Biochemist: The starting design is a nanobody aimed at a DUF1036 domain-containing protein from Actinomycetes.

The target sequence is: MGLYFQNSTSGTVWVAYAYSNSDCSSEGDPWSKKGWFQVAPSTEVKVRSGPVNGAKYFFFAENQDRSRSWSGEFTTQLPDRAFDWCWTTGSSDSRLLGMRKIIAPVTSIDHTINLT

The nanobody sequence is: QVQLQESGGGLVQAGGSLRLSCAASRSISSILAMNWYRQPPGMQRELVATIDKNGRTMYADSVKGRFTISRDRARNTVYLQMNSLKPEDTGVYYCNALVSRGSDGGLANYWGQGTQVTVSS

Modelled complex:
Amino acid sequence: MGLYFQNSTSGTVWVAYAYSNSDCSSEGDPWSKKGWFQVAPSTEVKVRSGPVNGAKYFFFAENQDRSRSWSGEFTTQLPDRAFDWCWTTGSSDSRLLGMRKIIAPVTSIDHTINLT
Amino acid sequence: QVQLQESGGGLVQAGGSLRLSCAASRSISSILAMNWYRQPPGMQRELVATIDKNGRTMYADSVKGRFTISRDRARNTVYLQMNSLKPEDTGVYYCNALVSRGSDGGLANYWGQGTQVTVSS
């Protein structure tokens, strides 16, 4: 059980996602963001273990040469390196990118985002 | 719930300046980020500038050095100072607030109604 990303494209995709994290509550914002997960063509990756029933997440994904992205309007700073940060954290080497909202179905203990 | 009201749009000649304002219904310091988006005629809405709760700012490459986002906590207002305006800056400018609704509520965006900016040659 968990949150999965399936890459249904012909090239490698890189994924960052956001999840609720009470450790980030000190500024009234209990959210973290984590990346990057490499997802080879025609494969899937588990980014989070445990039941996801009804949970909210956010993600941003892009292909290797950044010619294509999966994005939304939930803006945050994402660096060009591995990270596990509170949502409001940024750096001088970050890009400002928009994440897309996910709501996992209340009836399922796992959820898969299909990147097509 | 956050309500946003933009003002300050209008018609201006190329090379001119405008200052947009966005008044928020609650304290800006409790909002994760305030953003300005714009929608040029016939195009998709695009992010222009952001200021986060810690005061860190970022800008789209097309406006860097010309636009400045700022905030006034006492007035619950965020500003976009637009200098050296070009015809390609024409569009509807939207204020946006990114808010945390806690672990179960997730993150939410609230939008203003928009203000028209027209830059003539």
């Amino acid at each position: 059980m968990g949150l999965y990303f399936q890459n249904s494209t012909s090239g490698t995709v890189w994924v960052a996602y956001a999840y609720s994290n009470s450790d980030c509550s000190s500024e009234g914002d209990p959210w973290s963001k984590k990346g990057w997960f490499q997802v080879a063509p025609s494969t899937e990756v588990k980014v989070r273990s445990g039941p996801v029933n009804g949970a909210k997440y956010f993600f941003f994904a892009e292909n290797q040469d950044r010619s294509r992205s999966w994005s939304g309007e939930f803006t945050t700073q994402l660096p060009d390196r591995a990270f596990d940060w509170c949502w409001t954290t940024g750096s001088s080497d970050s890009r400002l990118l928009g994440m897309r909202k996910i709501i996992a179905p209340v009836t399922s203990i796992d959820h898969t985002i299909n990147l097509t | 719930q956050v309500q946003l009201q933009e003002s300050g749009g209008g018609l201006v000649q190329a090379g001119g300046s405008l200052r947009l304002s966005c008044a928020a219904s609650r304290s800006i310091s409790s909002i994760l980020a305030m953003n300005w988006y714009r929608q040029p005629p016939g195009m998709q809405r695009e992010l222009v500038a952001t200021i986060d709760k810690n005061g860190r700012t970022m800008y789209a490459d097309s406006v860097k050095g010309r636009f400045t986002i700022s905030r006034d906590r006492a007035r619950n207002t965020v500003y976009l100072q637009m200098n050296s305006l070009k015809p390609e800056d024409t569009g509807v400018y939207y204020c946006n607030a990114l808010v945390s609704r806690g672990s179960d509520g997730g993150l939410a965006n609230y939008w203003g109604q928009g203000t028209q900016v027209t830059v003539s040659s």

With residues numbered sequentially along each chain, not by an antibody scheme, how does it sit?

Structural biologist: Every structure and outcome here is a computed prediction, not a laboratory measurement. The binder's CDR3 lies across the target's Trp31, Phe58, Phe74 and Trp87, and its CDR1 meets target Asp29. CDR2 reaches the target's Glu27, Gln77 and Leu96, while framework Arg45 forms a salt bridge with target Glu73.

Biochemist: The first step is Lys53Leu, in CDR2. The lysine hydrogen-bonds to the backbone of target Glu27 and rests against Thr88. What happens to binding?

Structural biologist: It is predicted to weaken. Leucine only grazes Thr88 and cannot donate that hydrogen bond, which probably explains the loss. The starting design remains the current lead.

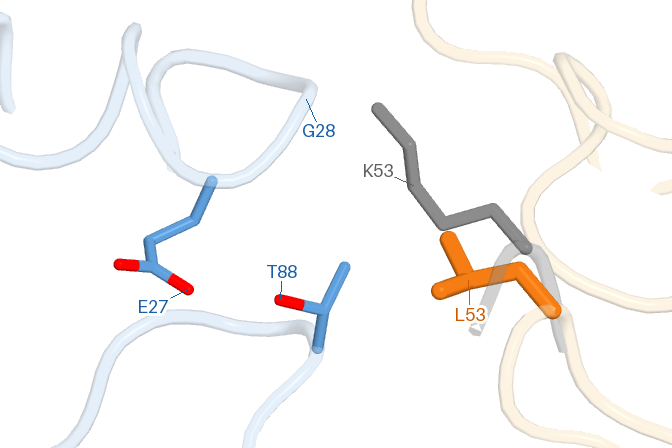
Lys53Leu near target Glu27, Gly28 and Thr88, with the old side chain gray, the new one orange and target residues blue. The close-ups each come from a single predicted structure, whose polar contacts are dashed; a bond that most other predictions lack is treated as absent in the text.

Biochemist: Thr50 in CDR2 contacts target Leu96, and Leu98 in CDR3 contacts target Phe74 and Trp87. Is Thr50Gln/Leu98Tyr an improvement?

Structural biologist: No, a large predicted regression, with no reliable placement on the target. Both replacements bring bulk and polar groups to hydrophobic contacts, so either could be responsible.

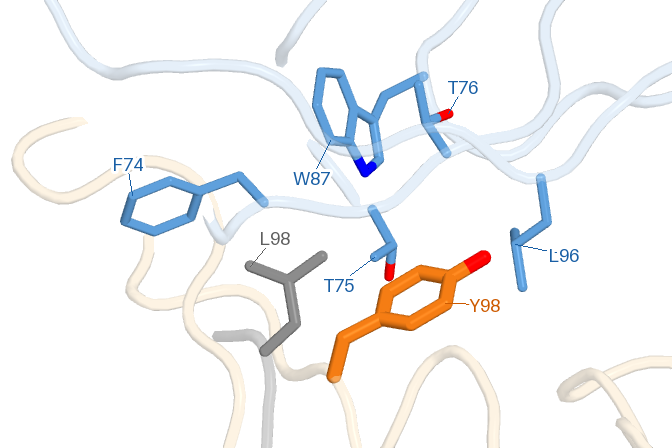
Leu98Tyr with target Phe74, Thr75, Thr76, Trp87 and Leu96.

Biochemist: Gly106 in CDR3 just brushes target Trp31 and Lys56. True or false: Gly106Arg changes binding very little.

Structural biologist: False; predicted binding deteriorates sharply, and the complex becomes uncertain. There may be no room for a side chain, or the loop may need glycine's backbone freedom. A positive charge near Lys56 could add to the cost.

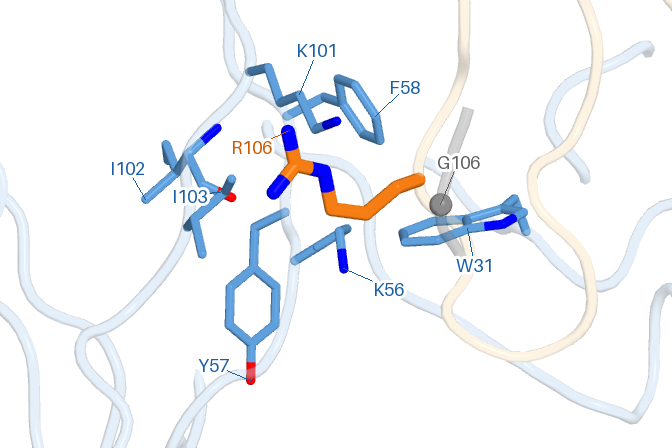
Gly106Arg, overlaid on the earlier pose, near target Trp31, Lys56, Phe58 and Lys101.

Biochemist: Ser100 in CDR3 sits against target Asp29. Can you tell me whether Ser100Ala damages the interface?

Structural biologist: Yes, binding is expected to suffer badly, and no dependable arrangement emerges. The mutation removes only a hydroxyl, which suggests that this group helps accommodate the aspartate or shape the loop.

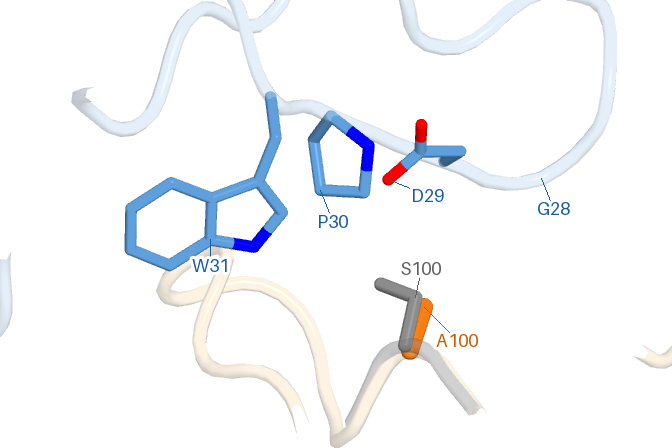
Ser100Ala, overlaid on the earlier pose, beside target Gly28, Asp29, Pro30 and Trp31.

Biochemist: What happens when the binder carries Gly106Arg/Asn109Asp? The glycine lies by target Trp31 and Lys56, and Asn109, also in CDR3, hydrogen-bonds to the backbone of target Glu73.

Structural biologist: Modelled binding falls steeply, with no settled pose. Aspartate would put a negative charge beside Glu73, but Gly106Arg does this much by itself, so we learn little about position 109.

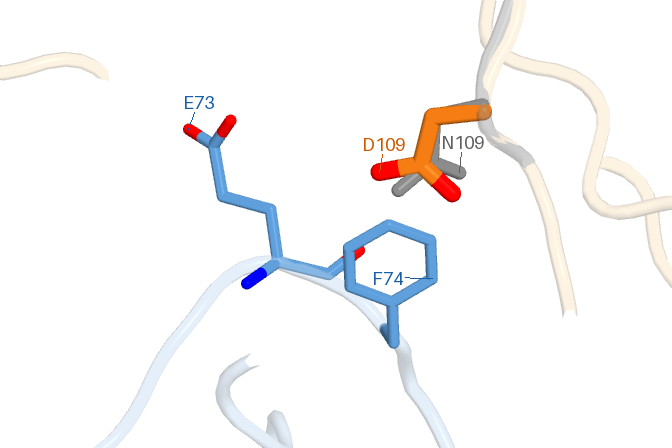
Asn109Asp, overlaid on the earlier pose, with target Glu73 and Phe74.

Biochemist: Arg101 in CDR3 has no persistent contact with the target. What if we go with Arg101Asn?

Structural biologist: Predicted binding gets weaker, and the binder's placement becomes doubtful. The contacts don't explain that, though the arginine might support the loop's shape.

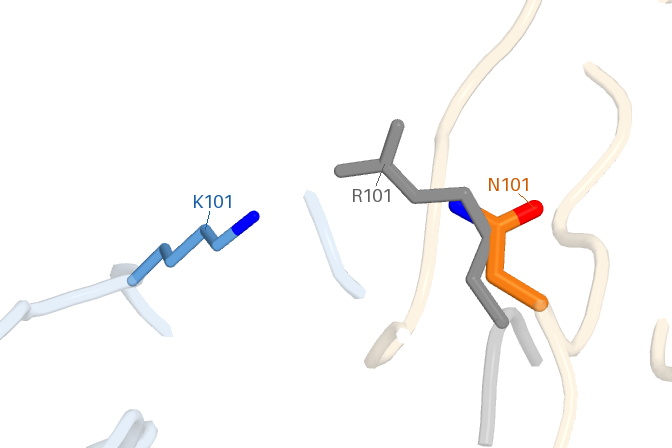
Arg101Asn on the binder, with the target's Lys101.

Biochemist: Leu107 in CDR3 nestles among target Trp31, Phe58, Phe74 and Trp87. Does Leu107Phe improve binding?

Structural biologist: Yes, a predicted improvement, and it becomes the current lead. Phenylalanine keeps those neighbors and also reaches Asp29. Its larger, flat ring probably fills the aromatic pocket better. The gain comes even though the binder loses its Arg45 salt bridge, the hydrogen bond from Asn35 to target Thr75, and Lys53's contact with target Thr88.

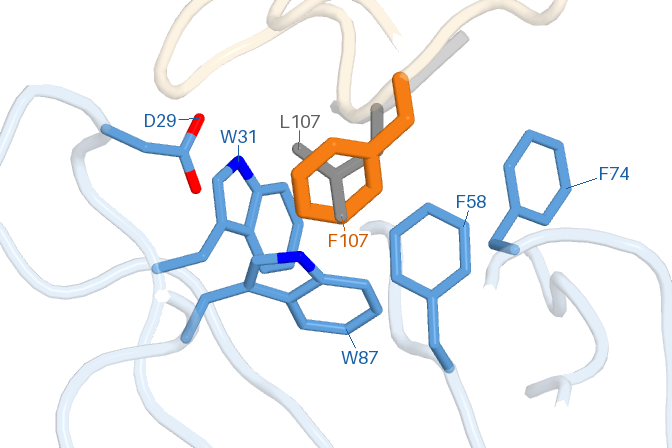
Leu107Phe among target Asp29, Trp31, Phe58, Phe74 and Trp87.

Biochemist: In that design, Gly105 of CDR3 lightly touches target Lys56 and Lys101. True or false: Gly105Ala makes little difference.

Structural biologist: False; computed binding is much poorer, with no trustworthy pose. Alanine may restrict the loop while offering the nearby lysines nothing in return.

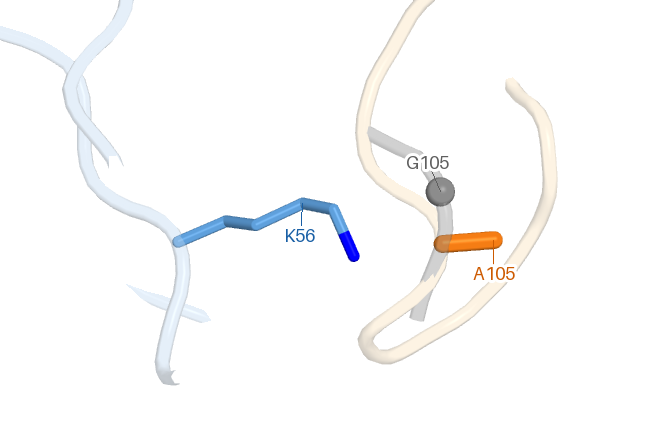
Gly105Ala beside target Lys56.

Biochemist: Gly105 is near those lysines, and Asn109 now hydrogen-bonds to target Glu73, backbone included, and leans on Phe74. Does Gly105Arg/Asn109Asp damage the interface?

Structural biologist: Yes, binding is predicted to suffer greatly, and the docking is unresolved. Each mutation brings like charges together, arginine by the lysines and aspartate by Glu73. Repulsion is plausible at either site.

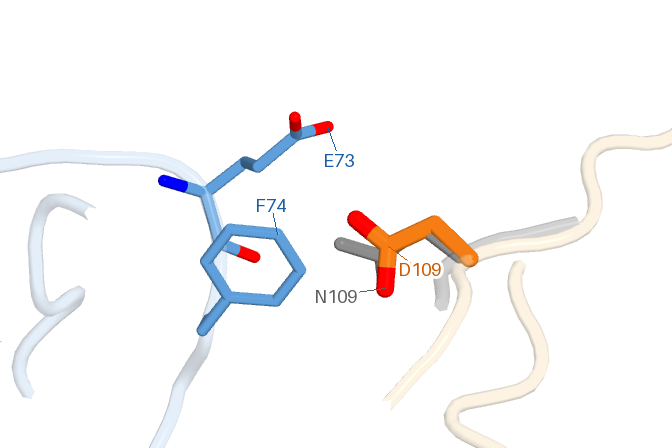
Asn109Asp, superposed on the earlier pose, next to target Glu73 and Phe74.

Biochemist: Leu32 in CDR1 contacts target Asp29, and Asn109 has its bonds to Glu73. What happens with Leu32Lys/Asn109Leu?

Structural biologist: Expected binding drops a long way, leaving no credible complex. Leucine's side chain cannot make the asparagine's hydrogen bonds. Lysine might seem a match for Asp29, but its own effect can't be separated here.

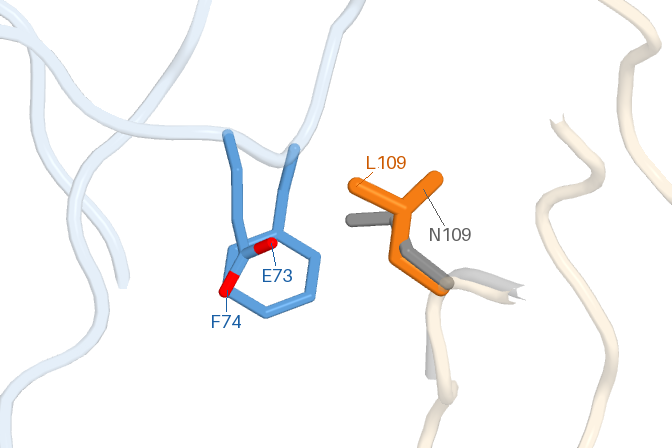
Asn109Leu, overlaid on the earlier pose, with target Glu73 and Phe74.

Biochemist: In CDR3, Ser103 lies against target Pro30, while Gly106 skims target Trp31 and Phe58. What if we go with Ser103Trp/Gly106Leu?

Structural biologist: Binding is predicted to weaken, and the binder adopts a different pose. Trp103 finds no lasting partner, and Leu106 meets target Trp85 and Thr89 instead. The enlarged loop may no longer fit its original site.

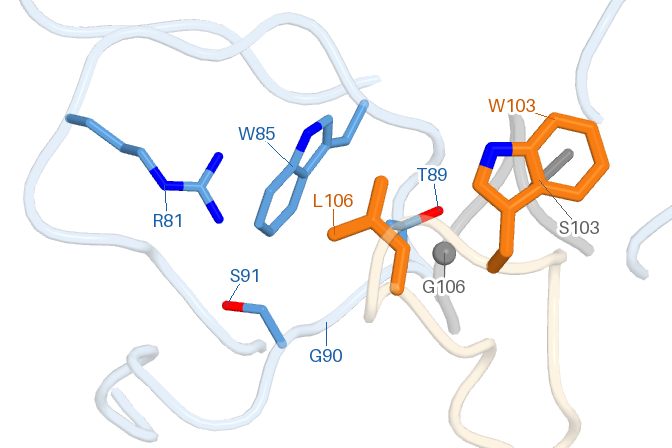
Ser103Trp/Gly106Leu, with the old binder laid onto the new pose, near target Arg81, Trp85, Thr89, Gly90 and Ser91.

Biochemist: Ser100 hydrogen-bonds to target Asp29 in the current lead, and Phe107 occupies the aromatic pocket. Is Ser100Tyr/Phe107Leu an improvement?

Structural biologist: No, a severe predicted regression, without a well-defined pose. Leucine undoes the earlier gain, and tyrosine probably holds its hydroxyl too far out to replace serine's.

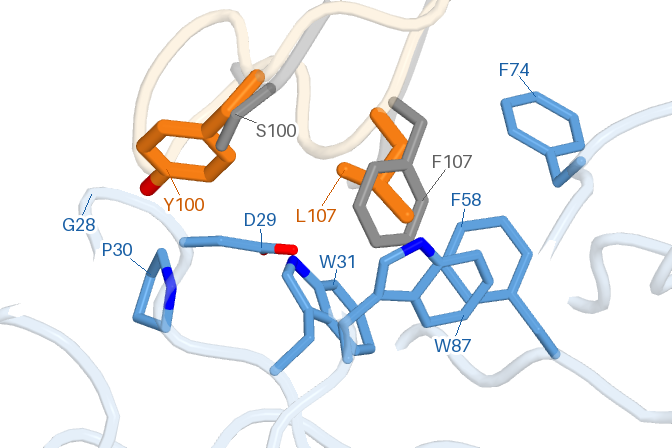
Ser100Tyr/Phe107Leu with target Asp29, Trp31, Phe58, Phe74 and Trp87.

Biochemist: Asp52 in CDR2 has only glancing contact with target Gln77 and Thr88, while Phe107 touches the aromatics and Asp29. True or false: Asp52Gln/Phe107Leu leaves binding about the same.

Structural biologist: False; modelled binding deteriorates markedly. Gln52 merely grazes target Gln77 and Leu96, and Leu107 keeps the aromatic contacts but misses Asp29. The binder's Trp111 picks up target Glu73, while its Ser103 leaves Pro30. Losing the ring likely accounts for part of the drop, and glutamine may add to it.

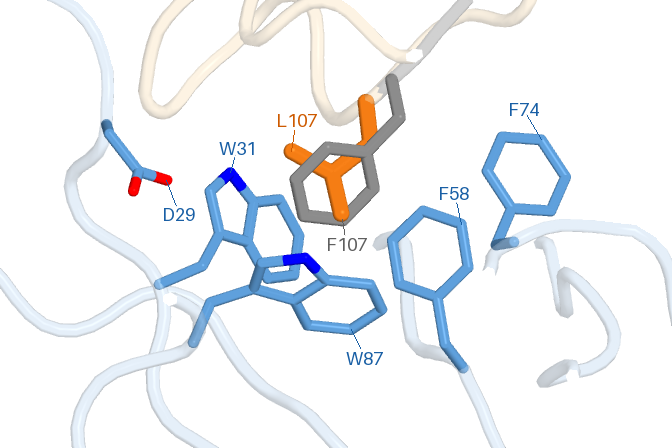
Phe107Leu among target Asp29, Trp31, Phe58, Phe74 and Trp87.

Biochemist: Does Leu32Arg/Gly106Val damage the interface? The leucine rests on target Asp29, and the glycine sits by target Trp31 and Phe58.

Structural biologist: Yes, predicted binding suffers heavily, and the binder's position is unclear. Branched valine fits the suspicion that position 106 tolerates side chains poorly, although Arg32 could contribute.

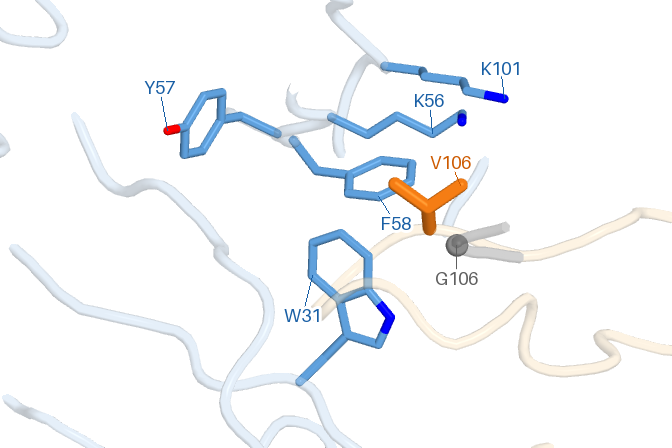
Gly106Val, overlaid on the earlier pose, near target Trp31, Lys56, Tyr57, Phe58 and Lys101.

Biochemist: Ser103 contacts target Pro30, and Gly105 is at the edge of target Lys56 and Lys101. What happens when the binder carries Ser103Phe/Gly105Glu?

Structural biologist: Binding is predicted to improve, making this the current lead. Phe103 spreads over target Ser20, Asn21, Ser22 and Pro30, and Glu105 forms a salt bridge with Lys56. Between them, the binder's Asp104 gains hydrogen bonds to Ser20, although Phe107 loses touch with Asp29. Unlike alanine or arginine, glutamate may repay the cost of replacing glycine by pairing with the lysine. Both mutations arrive together, so neither can claim the gain alone.

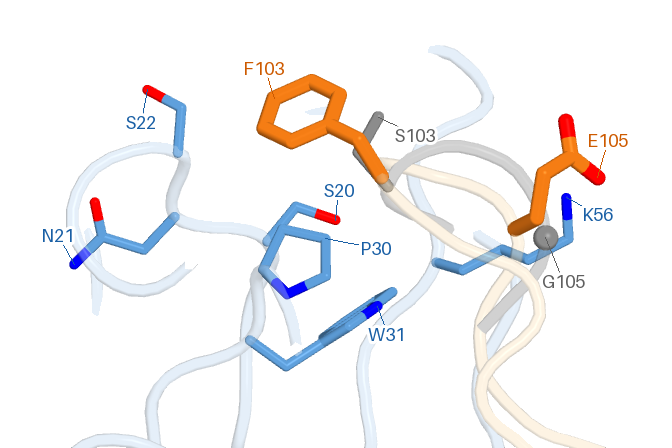
Ser103Phe/Gly105Glu with target Ser20, Asn21, Ser22, Pro30, Trp31 and Lys56.

Biochemist: Phe103 now covers that patch, and Asn109 bonds to the backbone of target Glu73. What if we go with Phe103Gly/Asn109Ser?

Structural biologist: Computed binding gets much weaker. Gly103 makes a backbone hydrogen bond to target Trp31, and Ser109 bonds to Glu73 and touches Phe74. The binder's Asn35 and Trp111 also gain hydrogen bonds. But the ring's packing goes, along with Ser100's packing on Asp29 and the backbone bonds from Gly102 to Trp31 and Asp104 to Ser20. The loop's tip seems to lose more than is recovered elsewhere, though either mutation may contribute.

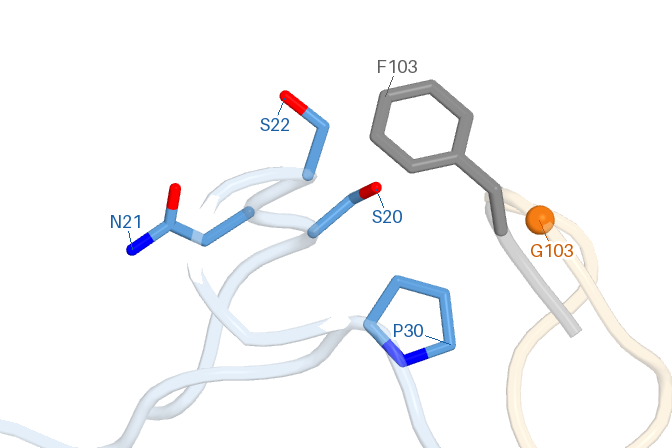
Phe103Gly with target Ser20, Asn21, Ser22 and Pro30.

Biochemist: Phe107 sits among target Trp31, Phe58, Phe74 and Trp87. Does Phe107Trp improve on it?

Structural biologist: No, it is a large predicted regression. Tryptophan keeps those contacts and even hydrogen-bonds to Asp29, but the binder's Ser100 stops packing there and its Asp104 loses the backbone bond to target Ser20. The bigger ring probably pushes the surrounding loop out of place.

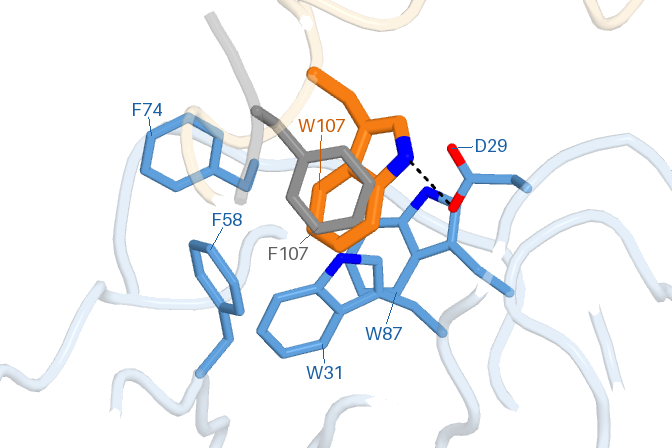
Phe107Trp among target Asp29, Trp31, Phe58, Phe74 and Trp87.

Biochemist: Glu105 pairs with target Lys56, and Phe107 fills the pocket. True or false: Glu105Gly/Phe107Leu changes binding very little.

Structural biologist: False; expected binding deteriorates greatly. Leu107 touches the same aromatics, but the salt bridge is gone, as are Asp104's hydrogen bonds to target Ser20. This variant is the starting design plus Phe103, so that ring evidently cannot sustain the gains alone.

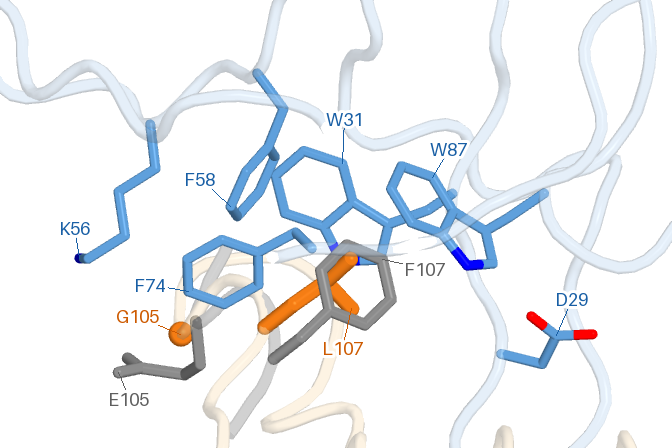
Glu105Gly/Phe107Leu with target Asp29, Trp31, Lys56, Phe58, Phe74 and Trp87.

Biochemist: Which design comes out best overall?

Structural biologist: The one carrying Ser103Phe/Gly105Glu/Leu107Phe. It is predicted to bind far better than the starting design, and its interface is modelled with confidence.

Its sequence is: QVQLQESGGGLVQAGGSLRLSCAASRSISSILAMNWYRQPPGMQRELVATIDKNGRTMYADSVKGRFTISRDRARNTVYLQMNSLKPEDTGVYYCNALVSRGFDEGFANYWGQGTQVTVSS

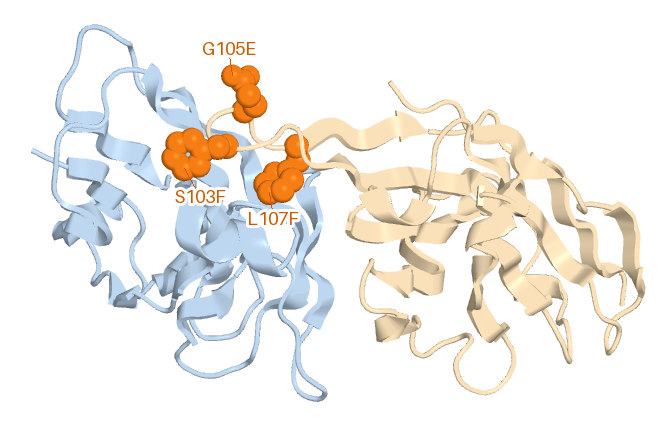
The final complex, with the target pale blue, the binder pale orange and the side chains that differ from the start as orange spheres.

Biochemist: So what does this target want from a binder?

Structural biologist: The predictions favor a closely fitted CDR3. Phenylalanine at binder position 107 suits the pocket formed by target Trp31, Phe58, Phe74 and Trp87, where leucine seems too small and tryptophan too large. They also favor Phe103 and Glu105 together, with the ring over target Pro30 and Ser20 to Ser22 and the acid against Lys56. The backbones of the binder's Gly102 and Asp104 fasten that loop to target Trp31, Ser20 and Lys56.

Around that core, the predictions favor keeping the binder's Ser100, with its hydroxyl by target Asp29, and Gly106, with no side chain. Lys53 and Arg101 also fare better than their replacements, even though Arg101 ends up near the like charge of target Lys101. The binder's Leu47, Thr50 and Met58 cover target Leu96, its Leu98 meets Trp87, and its Asn109 bonds to Glu73. Evidence for these is thinner, since they change only in combination or not at all.

The things to avoid are bulk at 106, a positive charge facing the target's Lys56, and probably a negative one facing its Glu73. An added hydrogen bond is also a poor trade in these predictions when the rest of the loop loses its fit.